Side-chain swaps in a nanobody against a Nocardia sigma-70-like protein

The target was a sigma-70-like protein from Nocardia, possibly a single domain of it, with this sequence: MIYESNRSITSSITFEWADCLPGREEPAWELSWRPEPLLTREQARAAMELTEWCSGGAEPGKRAEEIAAELGTTVQHVMAVLHQRMLERGRP

The binder was a 114-residue nanobody that started as: QVQLVESGGGLVQVGGSLRLSCVVSGSTIDNSLMGWYRQAPGKRREMVADIYSGGPPFYAGSVKGRFTISRDNAKKTSYLQMNNVKPEDTGVYYCRLALFENYWGQGTQVTVSS

Co-folded model of the target and the binder:
């Protein structure tokens, strides 16, 4: 589940996030796994929905492909990036 | 208003230990993600460890086996036990609370010297 405020977008299923950088006009939002380019709030929300889909194991649909294209990437590339970030996380 | 206050930072010798604390005010930490991040000069802030309420802890590969994250929900506090510290552990350590918003502390400096 996505939680959104004026300052941040978080998720109940992934550790990834988007934050609004203070004192900037849009685009002002930074993704945790792709800090540049900065995003508008609408783009950041869409990017976090894509992040959840790619993290949760649900089959990405046409909407996920549209969001990835708007970000200048692919669902496959996003899944690879997020998978690598998960592998870099470990248990003690 | 939610505030996170880190403490316990300072100077430590290579191979030594420190314990960082993060006290949360203005919110519960139940059903939340608590995390520790660090930032060295000229570098991006990186995840060090995180722990969901009631879940297992996770660690960056660079600190696995040396650092331990824990939490005390009753005290609204997260801890980072740093053992066998290395020069590359030097940086500003930030506490993160992810609930309905993403909250950050102001940071505490850790400096590892030989």
């Amino acid at each position: 589940m996505i939680y959104e405020s004026n300052r941040s977008i978080t998720s109940s299923i992934t550790f990834e996030w988007a934050d609004c950088l203070p004192g900037r006009e849009e685009p002002a939002w930074e993704l945790s796994w792709r800090p540049e380019p900065l995003l508008t709030r609408e783009q950041a929300r869409a990017a976090m929905e894509l992040t959840e889909w790619c993290s949760g194991g649900a089959e990405p649909g046409k909407r996920a492909e549209e969001i990835a294209a708007e970000l200048g990437t692919t669902v496959q590339h996003v899944m690879a990036v997020l998978h690598q970030r998960m592998l870099e996380r470990g248990r003690p | 208003q939610v505030q996170l206050v880190e403490s316990g930072g300072g100077l430590v010798q290579v191979g030594g230990s420190l314990r960082l604390s993060c006290v949360v005010s203005g919110s519960t930490i139940d059903n939340s993600l608590m995390g520790w991040y660090r930032q060295a000069p000229g570098k991006r802030r990186e995840m060090v460890a995180d722990i969901y309420s009631g879940g297992p802890p996770f660690y960056a590969g660079s600190v696995k086996g040396r650092f331990t994250i824990s939490r005390d929900n009753a005290k609204k506090t997260s801890y980072l036990q740093m053992n066998n510290v290395k020069p590359e552990d030097t940086g500003v350590y930030y506490c993160r609370l992810a609930l309905f918003e993403n909250y950050w502390g102001q940071g505490t400096q850790v400096t590892v010297s030989s």

Numbering is sequential along each chain and follows no antibody scheme. All structures were modelled, and every statement about binding is a prediction drawn from those models rather than a measurement.

The site on the target combined aromatic residues (Y3, F15, W17), small polar ones (S5, S8, T10) and the acidic D19 with a charged stretch, E88 to R91, running from a helix into a loop. The starting nanobody laid CDR3 across the aromatic and polar part and CDR2 against the charged stretch. Each candidate was made from, and compared with, the best design so far, called the reference.

The first candidate, F58->Y + R96->W + N102->I, was strongly disfavored by the calculation. In the reference, binder F58 lay against target R89 and R91, binder R96 hydrogen-bonded to the backbone of target F15, and binder N102 bonded to target S8 and D19. The candidate could not be placed reliably, so no single swap could be blamed.

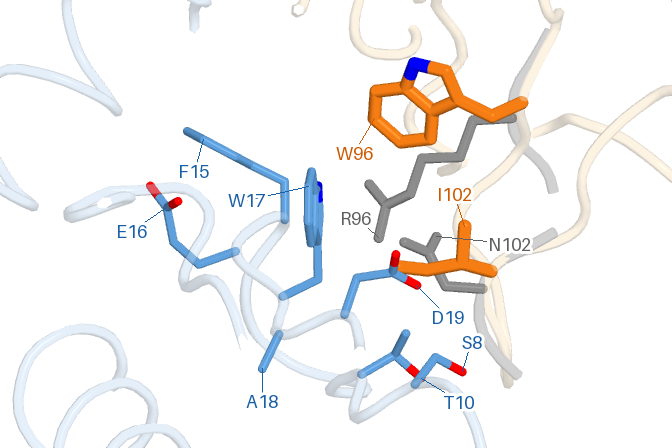
N102->I and R96->W near target S8, F15, W17 and D19, with old side chains in gray, new ones in orange and target residues in blue. Dashes in these pictures mark polar contacts in a single prediction; some don't hold up in repeat predictions, and the text doesn't count them.

With L33->Q + R96->W, predicted affinity rose, and this became the reference. Binder Q33 kept the contact with target F15 and added a hydrogen bond to target R91, which leucine cannot make. Binder W96 lost the arginine's backbone bond but stayed against target W17, plausibly a good aromatic match. The pose shifted, and binder R45 gained a salt bridge to target D19, so the credit could not be apportioned.

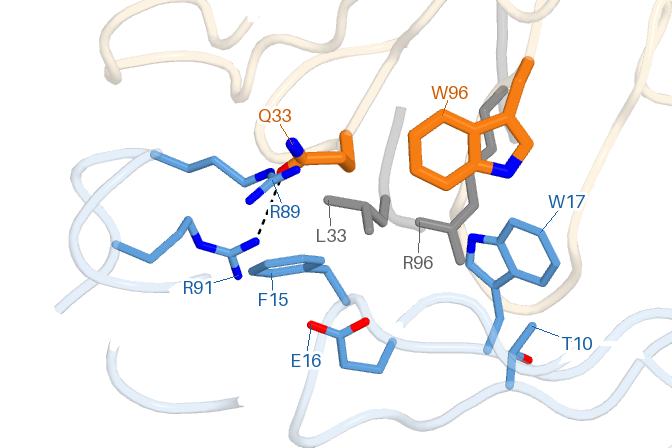
R96->W and L33->Q with target F15, W17, R89 and R91.

P56->S + F58->Y + L99->Q was predicted to be beneficial and was carried forward. Binder S56 made a backbone-to-backbone hydrogen bond with target R89, where proline had only rested against the chain; serine's freer backbone may have allowed this. Binder Y58 kept the ring's contacts with target E88 and R89, while Q99, like the leucine, only grazed target T10. The bond from binder Q33 to target R91 disappeared.

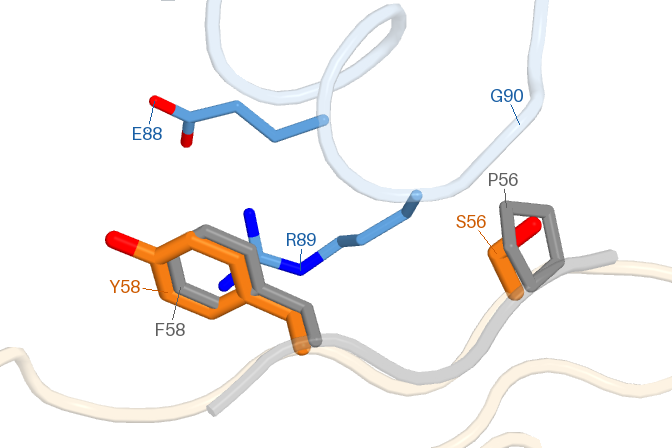
F58->Y and P56->S beside target E88, R89 and G90.

Predicted affinity fell sharply for Y52->K + S56->A + N102->S. The swaps removed a binder ring that had lain against target F15 and R91 and shortened the side chain that had reached target D19. A lysine near that arginine might also be repelled, but no dependable model emerged to show it.

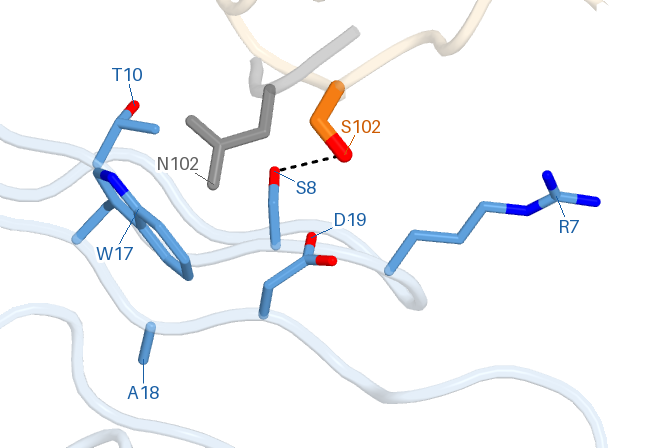
N102->S among target S8, T10, W17 and D19.

D50->E + Y58->H + Q99->Y was predicted to be strongly deleterious. Binder D50 had formed a salt bridge with target R89, and binder Y58 had leaned on the same arginine. Lengthening the acid and shrinking the ring may have upset that arrangement, although the new binding geometry remained uncertain.

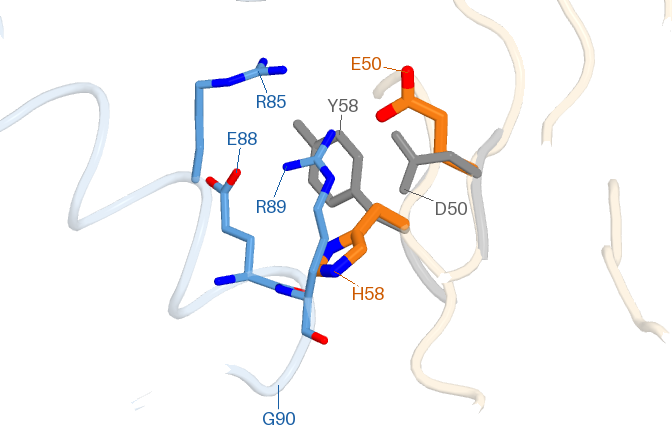
Y58->H and D50->E, laid onto the earlier pose, near target E88 and R89.

Q33->W + Y52->M + S56->E came out about neutral in the calculation, and the reference stood. In a shifted pose, binder W33 touched target T14 and F15 and bonded to the backbone of S11, while binder E56 paired with target R91. However, M52 lost the tyrosine's contacts, and binder R45 lost its salt bridges to target D19 and E30. Gains and losses apparently cancelled.

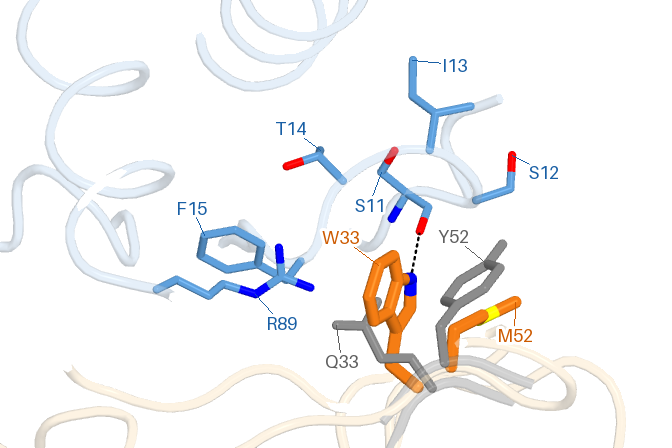
Q33->W and Y52->M near target S11, T14 and F15, with the old binder laid onto the new pose.

The single swap D50->A made predicted affinity fall steeply. Alanine removed the binder carboxylate that had paired with target R89, and the complex no longer settled into a credible arrangement. With nothing else changed, this suggested that the salt bridge was an important anchor.

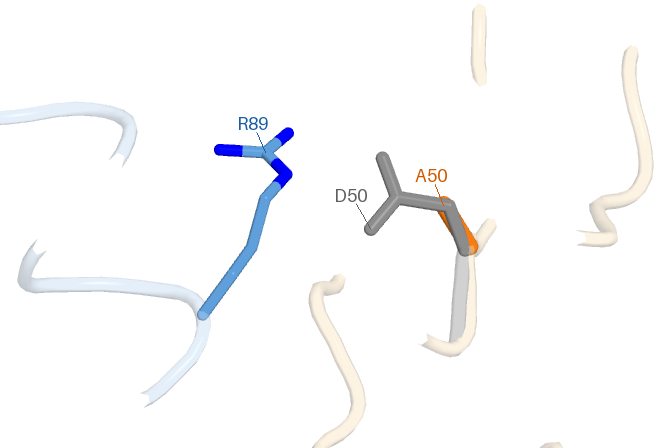
D50->A, laid onto the earlier pose, beside target R89.

The calculation heavily disfavored D50->E + S56->A + Y58->S. All three binder positions had touched target R89, and serine could hardly cover the surface that the tyrosine ring had. The new contacts could not be read. Glutamate had now appeared in two poor candidates, hinting that reach mattered as well as charge, but neither isolated it.

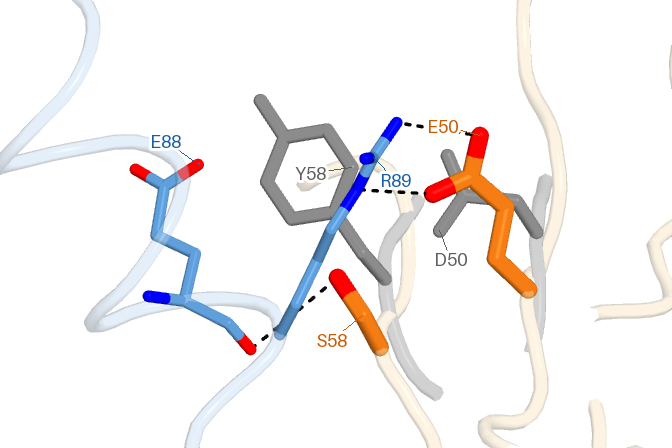
Y58->S and D50->E with target E88 and R89.

For Q33->V + F100->I, predicted affinity dropped a long way. Binder Q33 had touched target F15, while binder F100 had rested against target Y3 and bonded through its backbone to T10. Two beta-branched replacements may have fitted these surfaces poorly, though there was no trustworthy pose to inspect.

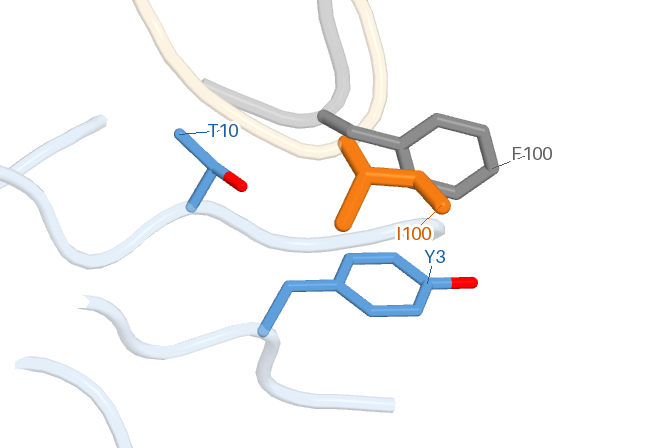
F100->I next to target Y3 and T10.

F100->W alone was predicted to be highly deleterious. The binder's tryptophan kept both the packing against target Y3 and the backbone bond to T10, so the contacts did not explain the loss. Being aromatic was evidently not enough at this position.

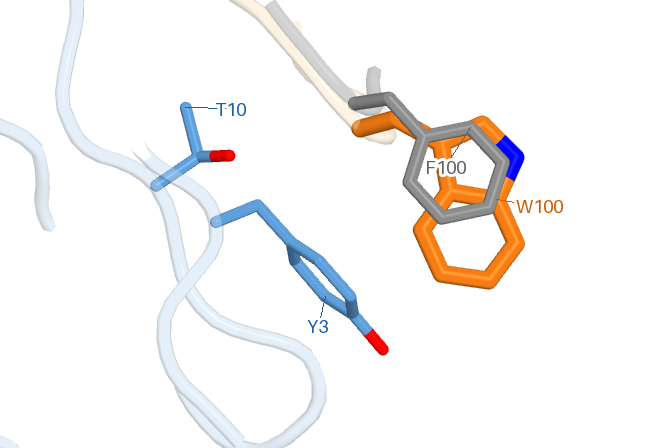
F100->W next to target Y3 and T10.

F100->L + N102->Q was disfavored by a wide margin in the calculation. Leucine removed the binder ring facing target Y3, and glutamine added a carbon to the side chain that had bonded to target D19. Either could have disturbed CDR3, but the nanobody's placement was too uncertain to tell.

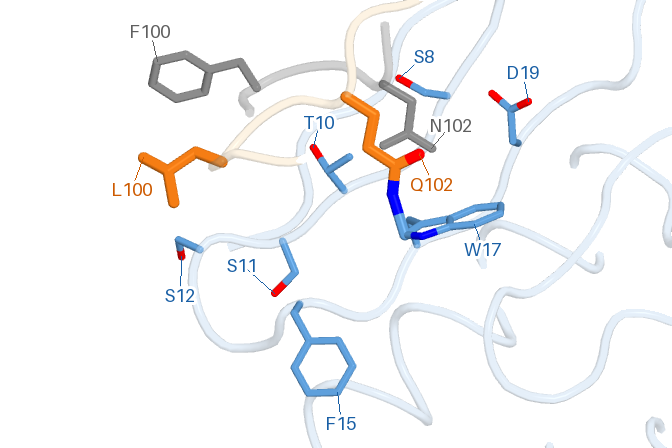
N102->Q and F100->L among target S8, T10, W17 and D19.

S56->M + Y58->W + E101->D brought a large fall in predicted affinity. Binder E101 had only brushed target S5, S8 and T10, whereas binder S56 and Y58 sat directly against target R89. Crowding by two bulkier side chains was one possible cause, which could not be checked without a reliable complex.

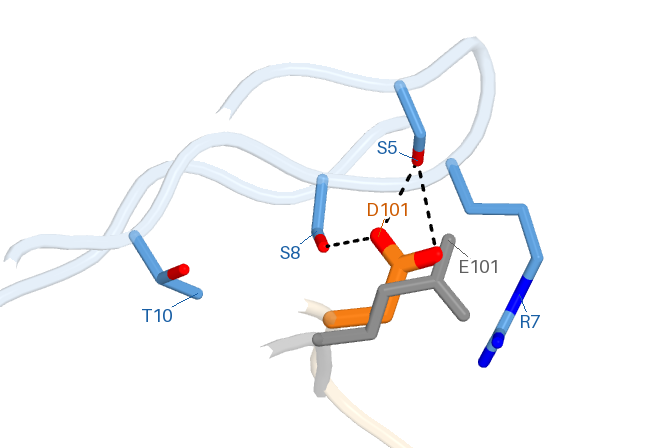
E101->D near target S5, S8 and T10.

N102->I by itself was favored by the calculation and gave the new reference. Binder I102 gave up the hydrogen bond to target D19, kept the backbone bond to S8 and the packing against S8 and W17, and added contact with T10. Binder E101 also settled against target S5. A branched hydrocarbon probably suited the target's tryptophan ring and threonine methyl better than an amide did. The same swap had been part of the first candidate, so a poor combination did not rule out its members.

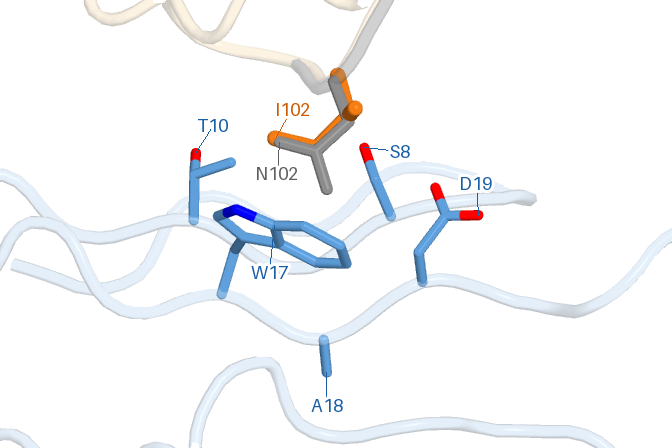
N102->I among target S8, T10, W17 and D19.

Q33->L + F100->G + I102->N was predicted to be severely deleterious. Two swaps restored starting residues, including the less favored asparagine, while glycine removed the binder ring from target Y3 and probably loosened CDR3. The model offered no convincing placement from which to separate these effects.

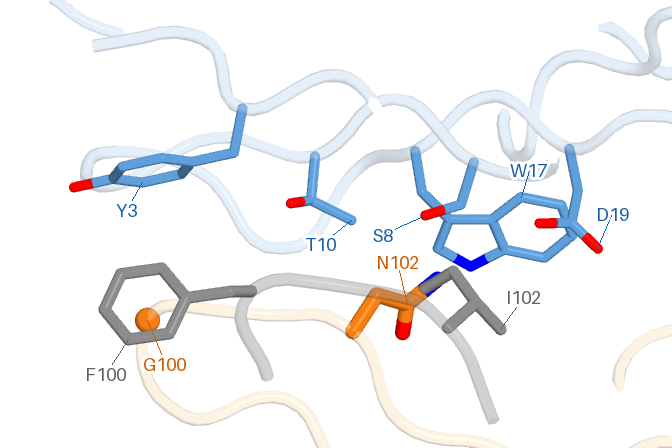
I102->N and F100->G with target Y3, T10, W17 and D19.

Predicted affinity fell far with G55->Y + E101->F + I102->M. Binder Y55 reached target F15, R89 and R91, and binder F101 added contact with target Y3. But the pose shifted: binder M102 no longer packed against target S8 or T10, and binder W96, Y52 and R44 lost target W17, R91 and L38, respectively. The new rings seemingly did not make up for the established contacts that were lost.

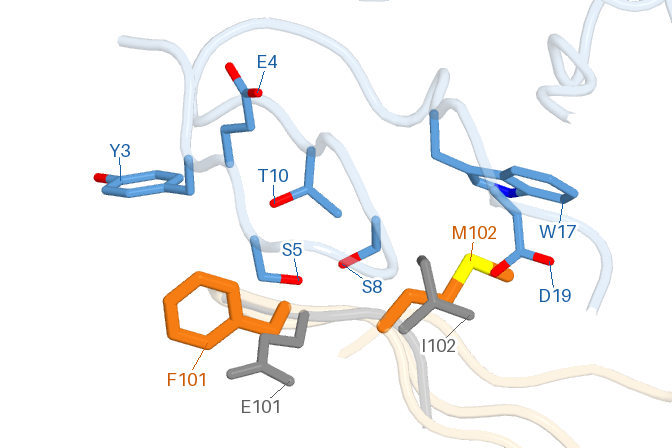
I102->M and E101->F with target Y3, S5, S8, T10 and W17.

The calculation strongly disfavored Y52->F + G55->V + I102->D. Aspartate put a negative charge where the binder's isoleucine had lain against target W17, close to the acidic D19. Repulsion was a reasonable guess, but the pose was unresolved, and the two CDR2 swaps near target R89 and R91 may have contributed.

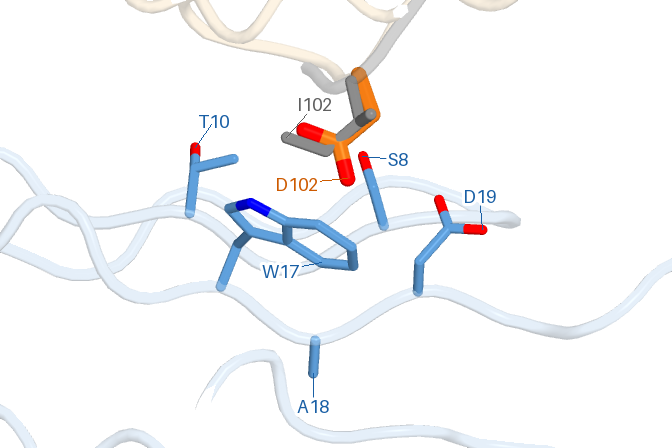
I102->D, laid onto the earlier pose, among target S8, T10, W17 and D19.

G54->A + A98->G lowered predicted affinity greatly. Neither binder position made steady contact with the target before or after, yet the pose moved and binder W96 came away from target W17. Adding or removing glycine alters the shapes a loop can adopt, so the effect was probably indirect.

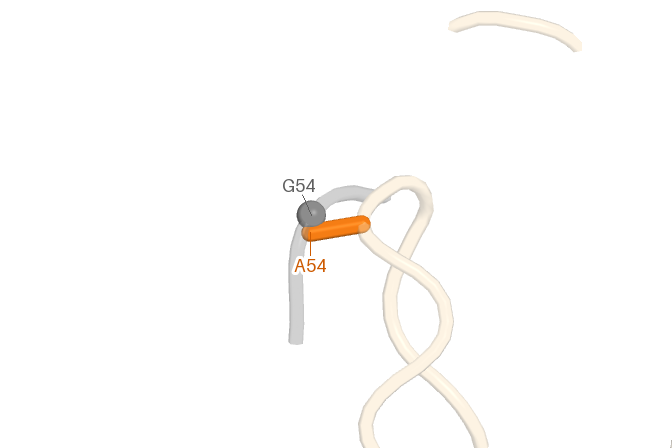
G54->A, with the old binder laid onto the new pose and no target residue close enough to draw.

A98->G + F100->L was predicted to be very deleterious. Binder A98 had no lasting target contact, while F100 had engaged target Y3 and T10. No secure pose was found. A more flexible CDR3 lacking its ring could account for that, though neither swap was tested alone.

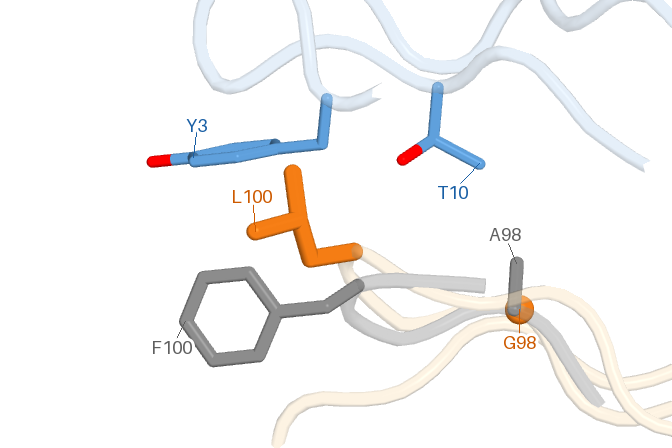
F100->L and A98->G, laid onto the earlier pose, near target Y3 and T10.

The best design overall carried L33->Q + P56->S + F58->Y + R96->W + L99->Q + N102->I, and its predicted affinity was far above that of the start, with a confidently modelled interface. Its sequence was: QVQLVESGGGLVQVGGSLRLSCVVSGSTIDNSQMGWYRQAPGKRREMVADIYSGGSPYYAGSVKGRFTISRDNAKKTSYLQMNNVKPEDTGVYYCWLAQFEIYWGQGTQVTVSS

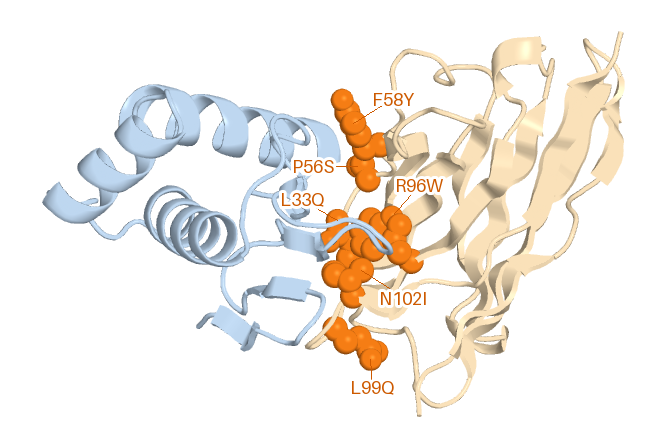
The whole final complex, with the target in pale blue, the binder in pale orange and side chains that differ from the start as orange spheres.

Against this target, the predictions favored a CDR3 with closely fitted hydrophobic side chains: binder W96 and I102 against target W17, and binder F100 against target Y3, with backbone bonds to target S8 and T10. In CDR2 they favored aspartate at 50 to pair with target R89, accompanied by a small S56 and the rings of Y52 and Y58, while Q33 in CDR1 lay against target F15. The framework contributed too, with binder R44 and R45 meeting the target acids D19, E30 and E36, and binder Y37 and W104 touching target W17.

The evidence was firmest for binder D50, F100 and I102, each tested by a single swap. The predictions argued against removing the acid at 50, replacing phenylalanine at 100 even with a larger ring, or keeping a polar residue at 102. More tentatively, they also disfavored glycine changes in the loops and added bulk that came at the expense of the packing around target W17.